# A minibinder against an Aha1-like domain from Micrococcaceae

Target sequence: MGISVRDEESGLQFSRVFDAPPEVVFACLTQPEHLTHFWARLGASAPTDDIRIDPRPGGRFETLIINNESGATYATRSVFLEVQAPNSLVWHEKHTNMTVSITLAALPAGKTLFHLHQTNVPDIVRLPRNQAGFKTTLDKLADYLHHLTQGAQQ

Starting binder, 89 residues: MSLLEKFLKSLAESEEGKVVAEILRAWKEELEKELSEEEAKELVEELERALKSSRFKDAIPEYFAKNLGKAKTAKEKVKIILEFAKKFE

This is the structural model for those sequences.
């Protein structure tokens, strides 16, 4: 499945169709036991015990990302601005000073149109390798969702 | 191969078009049941015209995420799609 990327003065946008309904995608984005399976680029990890997420306005969203080869760590610290299950998440990232907005729109046959919009994006985040890195996070989510829904259907 | 399916395959040849094609493919079965051959032809022609604009391709995923879920029928979705496409001549 494709990933659409739009890199403009107004921000950086990613879009993708996932083979799961919005309620399932939303659960994966808001629960540590799901997040740990995909919430880091390929080659990195986000240990469950270091994920803190309280999906409500003013709630924390914090992770520790570990590079699997070097062991280098990177802390993420965010605060939710808006949460509307199962369709919308908005948070402000203190570590990048970005705002991230996610919309999950239902499509037929139990699918979701995922749309993510980052504003106030630092130049380093706009680098092609970092955009490619986030695409791998979305690929990991697609794979994880596929395993979840296939297990439930069998 | 249906007119809509041929269009969707052509649209999916670019990375930007793939996501738009996947969105439209999700409704393909419903659209083929509800649209006449002439309505489907009009939809495809309008979208082909608008797809000459990279701005249309770039704007579509956000627009669909915000607007197509509000429509109750395939014909309402077509109306929304056609109105949006007309802005990109």
């Amino acid at each position: 499945m494709g990933i659409s990327v739009r890199d403009e003065e107004s921000g950086l946008q990613f879009s993708r169709v996932f083979d799961a309904p919005p309620e399932v995608v939303f659960a994966c984005l808001t629960q540590p036991e799901h997040l740990t399976h995909f919430w880091a680029r390929l080659g990195a990890s986000a240990p469950t015990d270091d994920i803190r997420i309280d999906p409500r306005p003013g709630g924390r969203f914090e992770t520790l990302i570990i590079n699997n080869e070097s062991g280098a760590t990177y802390a993420t610290r965010s605060v939710f601005l808006e949460v509307q299950a199962p369709n919308s998440l908005v948070w402000h990232e203190k570590h990048t000073n970005m705002t991230v907005s996610i919309t999950l729109a239902a499509l037929p046959a139990g699918k979701t149109l995922f749309h993510l919009h980052q504003t106030n994006v630092p130049d380093i985040v706009r680098l092609p390798r970092n955009q490619a890195g986030f695409k791998t996070t979305l690929d990991k989510l697609a794979d994880y969702l596929h395993h979840l829904t296939q297990g439930a259907q069998q | 191969m249906s007119l809509l399916e041929k269009f969707l395959k052509s649209l999916a040849e670019s990375e930007e078009g793939k996501v738009v094609a996947e969105i439209l493919r999700a409704w393909k079965e419903e659209l083929e049941k509800e649209l006449s051959e002439e309505e489907a032809k009009e939809l495809v022609e309008e979208l082909e015209r608008a797809l000459k604009s990279s701005r249309f391709k770039d704007a579509i995923p956000e627009y669909f995420a915000k607007n197509l879920g509000k429509a109750k029928t395939a014909k309402e979705k077509v109306k929304i799609i056609l109105e949006f496409a007309k802005k990109f001549e």

The target is an Activator of Hsp90 ATPase homologue 1/2-like C-terminal domain-containing protein. The site lies mostly on its strands, with a hydrophobic patch formed by Val17, Leu107, Pro108 and Leu113, and a more polar area that includes Arg6, Glu8, Gln13, Ser15 and His115. Binder helix 2 lies over the patch and the target's N-terminus, while helix 4 runs from target Arg6 to target Thr103.

All structures and effects here come from computational prediction, and real binding may differ. Each mutant is built on and compared with the template, meaning the best design so far. Every change is in the binder.

## Helix 4 facing the strands

With Phe64Asn, predicted binding comes out much weaker than for the template. Binder Phe64 only grazes target Leu113, yet the mutant cannot be placed reliably on the target. The ring may support the binder's own helical packing, which a small polar amide would do poorly.

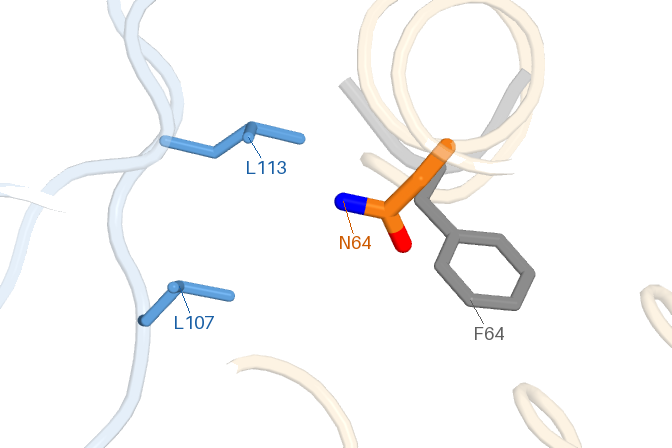
Phe64Asn near target Leu107 and Leu113, with the old side chain gray, the new one orange and target residues blue. These views use one predicted model apiece and draw its polar contacts as dashes; the text goes by what most predictions agree on, which may be fewer bonds.

For Ala59Ile, the predicted verdict is strongly unfavorable. Binder Ala59 makes only glancing contact with target Arg6, and with isoleucine no dependable binding arrangement emerges. A branched side chain may crowd this position, though the contacts do not establish a cause.

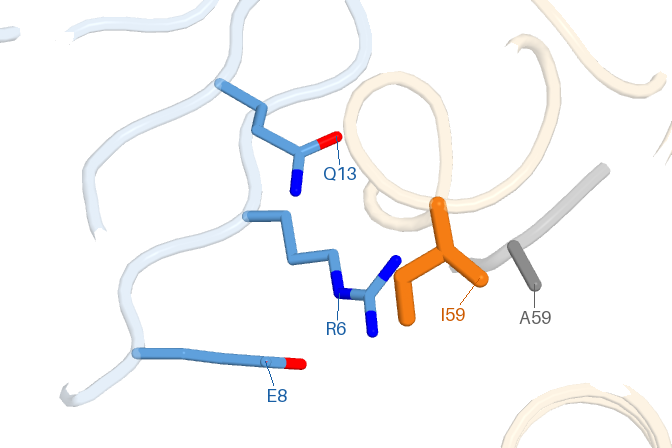
Ala59Ile overlaid on the template's pose, with target Arg6, Glu8 and Gln13.

## Helix 2 over the hydrophobic patch

The predicted effect of Ile23Val on binding is a large improvement, and this mutant becomes the template. Valine is one carbon smaller and still rests against target Leu113. Elsewhere, binder Ala26 gains contact with target Pro108, and binder Asp58 gains a salt bridge to target Arg6 and contact with target Glu8. Binder Val19 leaves target Gly2, while binder Glu22 loses target Met1 and its hydrogen bond to the Gly2 backbone. The smaller side chain plausibly lets both helices settle differently on the strands.

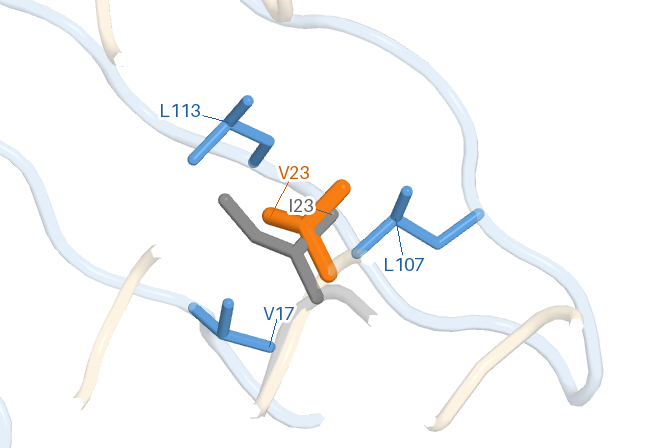
Ile23Val among target Val17, Leu107 and Leu113.

Mutant Trp27Tyr is predicted to lower affinity sharply. Binder Trp27 spans target Leu107 and Pro108, whereas the smaller tyrosine here keeps only Pro108. Binder Asp58 trades a backbone hydrogen bond with target Gln13 for one with target Arg6 and leaves target Glu8, and binder Ala65 leaves target Thr103. Binder Glu22 regains its bond to target Gly2, but this apparently does not offset the losses.

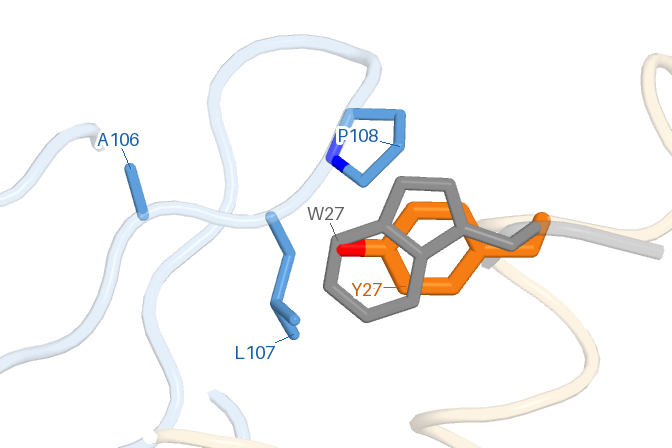
Trp27Tyr beside target Ala106, Leu107 and Pro108.

## Around target Leu113 and Ser15

When Phe64Asn is tried on the Val23 template, predicted binding suffers badly. The light contact with target Leu113 again gives way to an uncertain placement. The repeat fits a structural role for the ring, and suggests that a residue with little target contact is not necessarily free to change.

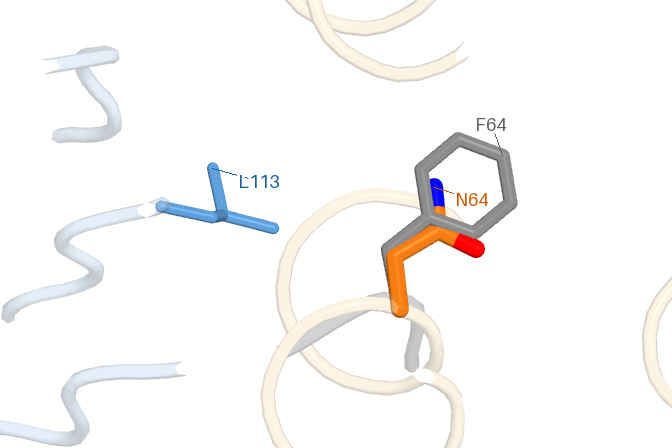
Phe64Asn beside target Leu113.

With Glu15Tyr and Val19Ala together, computed binding comes out far weaker than for the template. Binder Glu15 only brushes target Ile3, while binder Val19 sits against target Ser4 and Ser15. The mutant has no well-defined position on the target. Alanine may leave a gap, or tyrosine may be poorly accommodated, and the two effects cannot be separated.

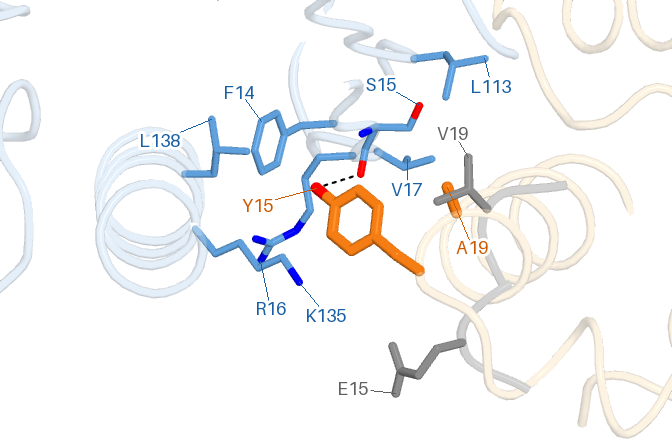
Glu15Tyr and Val19Ala, with target residues including Ser15, Arg16, Val17 and Leu113.

For Pro61Ile, the predicted verdict is favorable, and the change joins Val23 in the template. Binder Pro61 only skims target Ser4, Ser15, Leu113 and His115, whereas isoleucine fits against Ser15 and Leu113. The larger hydrophobic side chain probably fills space that proline leaves open. Restoring a backbone NH may also suit the helix.

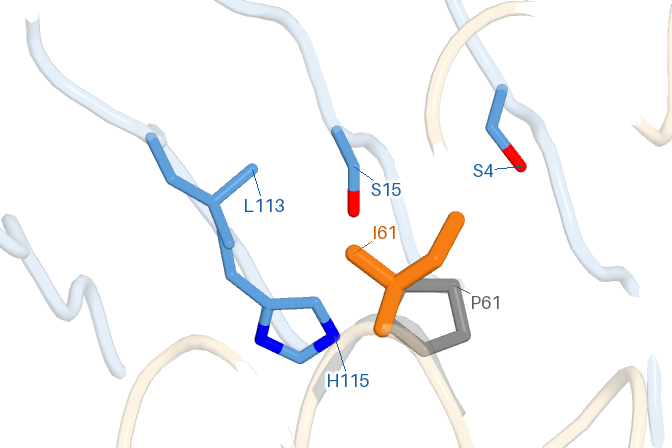
Pro61Ile facing target Ser4, Ser15, Leu113 and His115.

## Helix 4 at the polar area

The modelled effect of Glu62Arg on binding is a large reduction. Binder Glu62 lies against target His115, and the arginine mutant cannot be positioned with any certainty. Arginine is longer and reverses the charge, and either difference could disturb the fit beside the histidine.

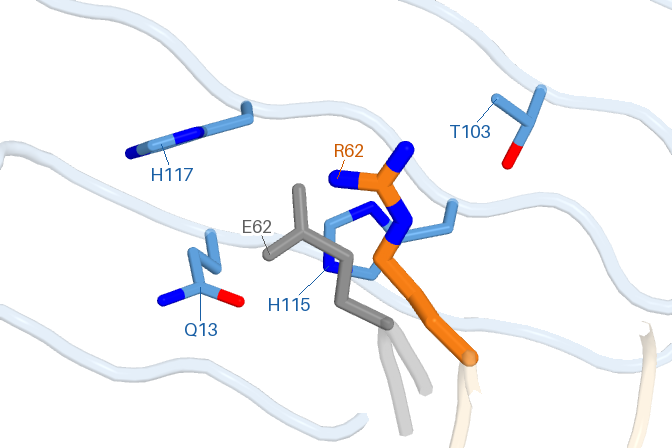
Glu62Arg near target Gln13, Thr103, His115 and His117.

The mutant combining Arg55Ser and Glu62Tyr is predicted to lower affinity greatly. In the template, binder Arg55 has no persistent partner on the target and binder Glu62 meets target His115. The mutant yields no reliable complex. This fits a preference for glutamate at position 62, although Arg55Ser may also contribute.

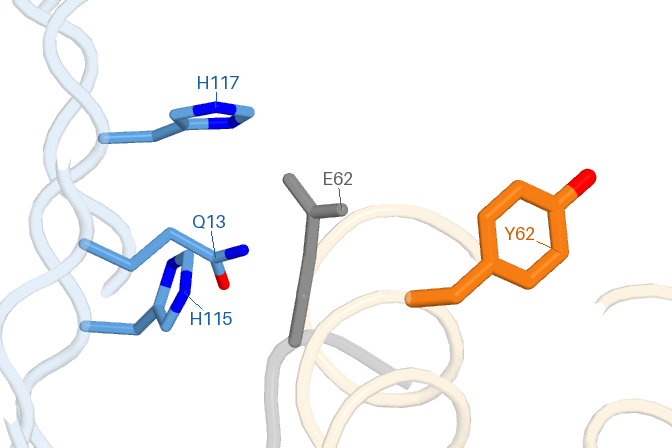
Glu62Tyr overlaid on the template's pose, with target Gln13, His115 and His117.

As for Asp58Phe, predicted binding suffers heavily. Binder Asp58 forms a salt bridge with target Arg6 and a backbone hydrogen bond with target Gln13, while lying against the like-charged target Glu8. Phenylalanine simply leans on Arg6. Binder Glu16 also loses its salt bridge to that arginine, and binder Lys57 moves away from it. Nonpolar contact seems a poor substitute for charge pairing here.

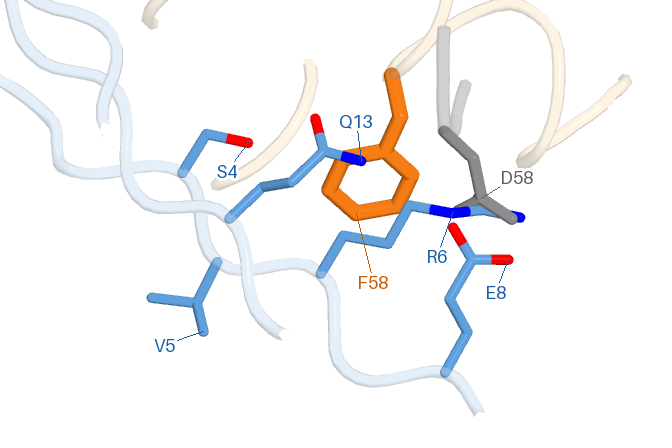
Asp58Phe with target Ser4, Arg6, Glu8 and Gln13.

## Around target Leu107 and Pro108

With Ala26Met, predicted binding comes out much weaker than for the template. Binder Ala26 touches target Pro108, and methionine reaches target Val17 and Leu107 as well, but binder Val19 loses target Ile3. The longer side chain may prop helix 2 out of its preferred position, so added contacts need not mean a better fit.

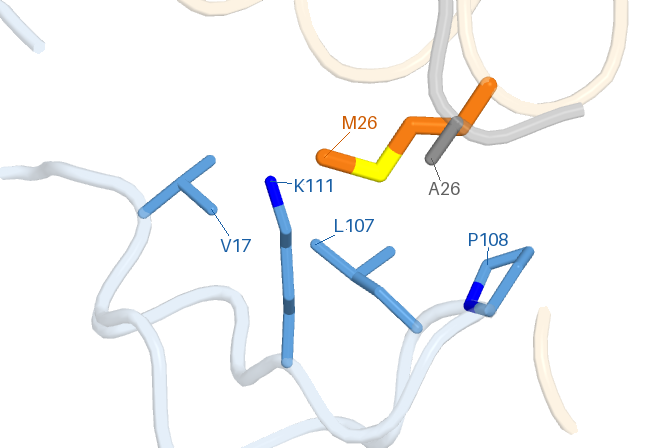
Ala26Met among target Val17, Leu107, Pro108 and Lys111.

For Trp27Tyr together with Leu82Ile, the predicted verdict is favorable, and both changes enter the template. This time tyrosine keeps the tryptophan's contacts with both target Leu107 and Pro108. Binder position 82, in helix 5, makes no lasting target contact before or after. Binder Glu16 loses its salt bridge to target Arg6 and binder Ala26 loses target Pro108, so the contacts do not explain the gain.

This mutant differs from the earlier Trp27Tyr mutant by both Ile61 and Ile82. Tyrosine's fit may depend on those surroundings, and neither new change can be credited alone.

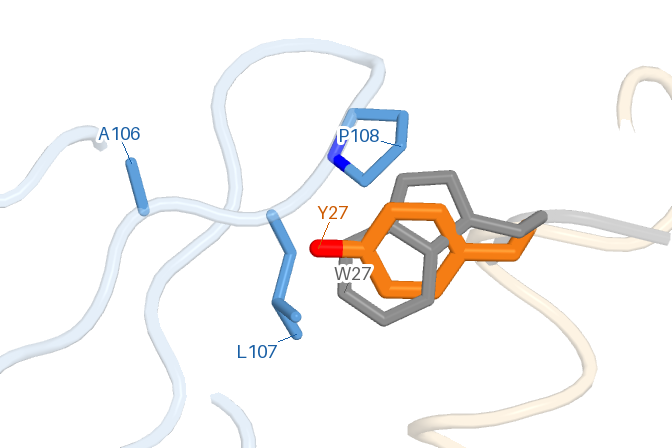
Trp27Tyr against target Ala106, Leu107 and Pro108.

The expected effect of Tyr27Val on binding is a large reduction. Valine keeps target Pro108 but loses target Leu107. Helix 4 contacts shift too, as binder Asp58 moves from target Glu8 toward target Arg6 and binder Ala65 gains target His115. Both unfavorable mutants at position 27 lose Leu107, which suggests that reaching it matters.

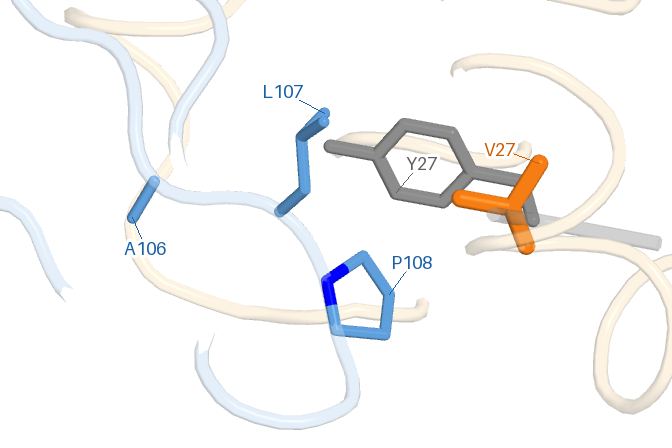
Tyr27Val beside target Ala106, Leu107 and Pro108.

## Along the target's N-terminal stretch

Mutant Val19His is predicted to lower affinity severely. Binder Val19 nestles against target Ile3, Ser4 and Ser15. Histidine keeps Ile3 and Ser4, drops Ser15, and meets target Gly2, hydrogen bonding to its backbone. Meanwhile binder Lys18 loses its contact with Gly2, and binder Glu22 loses its hydrogen bond there. The larger polar ring appears to gain its bond at its neighbors' expense.

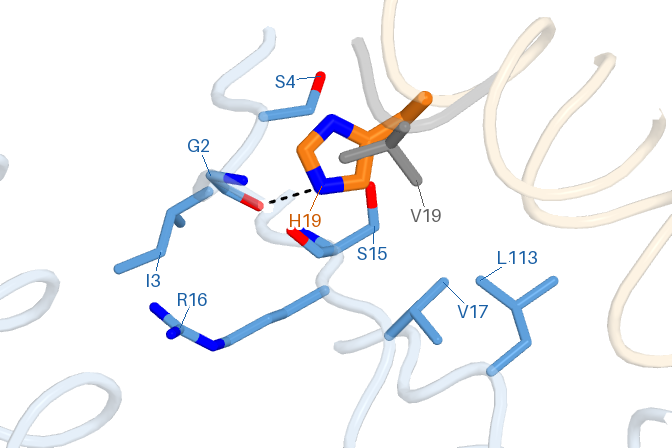
Val19His with target Gly2, Ile3, Ser4 and Ser15.

In the case of Asp58Arg, modelled binding suffers greatly. The aspartate's interactions with target Arg6, Glu8 and Gln13 shrink to a faint contact with Gln13. Helix 2 also loosens, with binder Lys18 leaving target Gly2 and binder Val19 leaving target Ile3 and Ser4. Arginine could in principle pair with Glu8, but no such pair appears. As with phenylalanine, losing the Arg6 salt bridge is a likely cause, perhaps worsened here by repulsion.

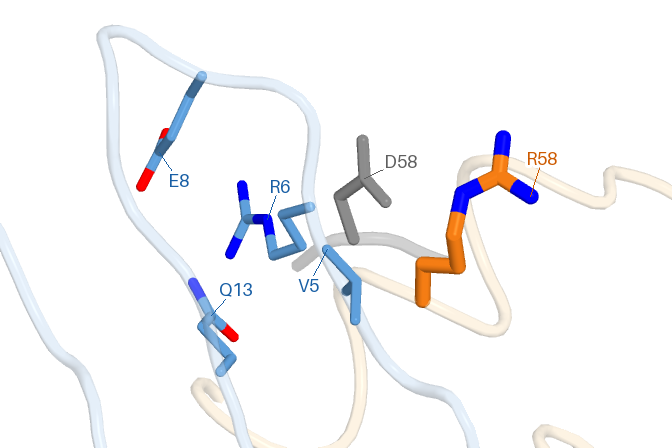
Asp58Arg near target Val5, Arg6, Glu8 and Gln13.

## The whole interface

The best design carries Ile23Val, Trp27Tyr, Pro61Ile and Leu82Ile. It is predicted to bind far better than the starting design, and its interface is modelled with confidence.

Final binder: MSLLEKFLKSLAESEEGKVVAEVLRAYKEELEKELSEEEAKELVEELERALKSSRFKDAIIEYFAKNLGKAKTAKEKVKIIIEFAKKFE

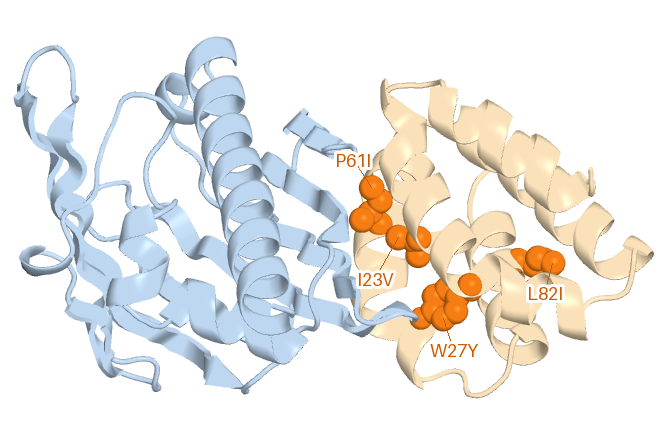
The final complex, with the target pale blue, the binder pale orange and side chains that differ from the start as orange spheres.

On binder helix 2, the predictions favor compact nonpolar side chains: Val19 against target Ile3, Ser4 and Ser15, Val23 against target Leu113, and Ala26 against target Leu107. Position 27 does best with an aromatic ring that reaches both target Leu107 and Pro108. Binder Lys18 and Glu22 contact the target's N-terminus, though neither is varied.

On binder helix 4, they favor Asp58 paired with target Arg6, a hydrophobic Ile61 over target Ser15 and Leu113, and Glu62 beside target His115. Binder Ala65, also unvaried, meets target Thr103 and Leu113. Binder Ala59 and Phe64 are best kept despite their slight target contact.

The predictions argue against added bulk at binder positions 26 and 59, histidine at 19, a short side chain at 27, a small polar residue at 64, and replacing the acids at 58 and 62. Overall, they favor a close hydrophobic fit on the strands, with a negative charge positioned for target Arg6.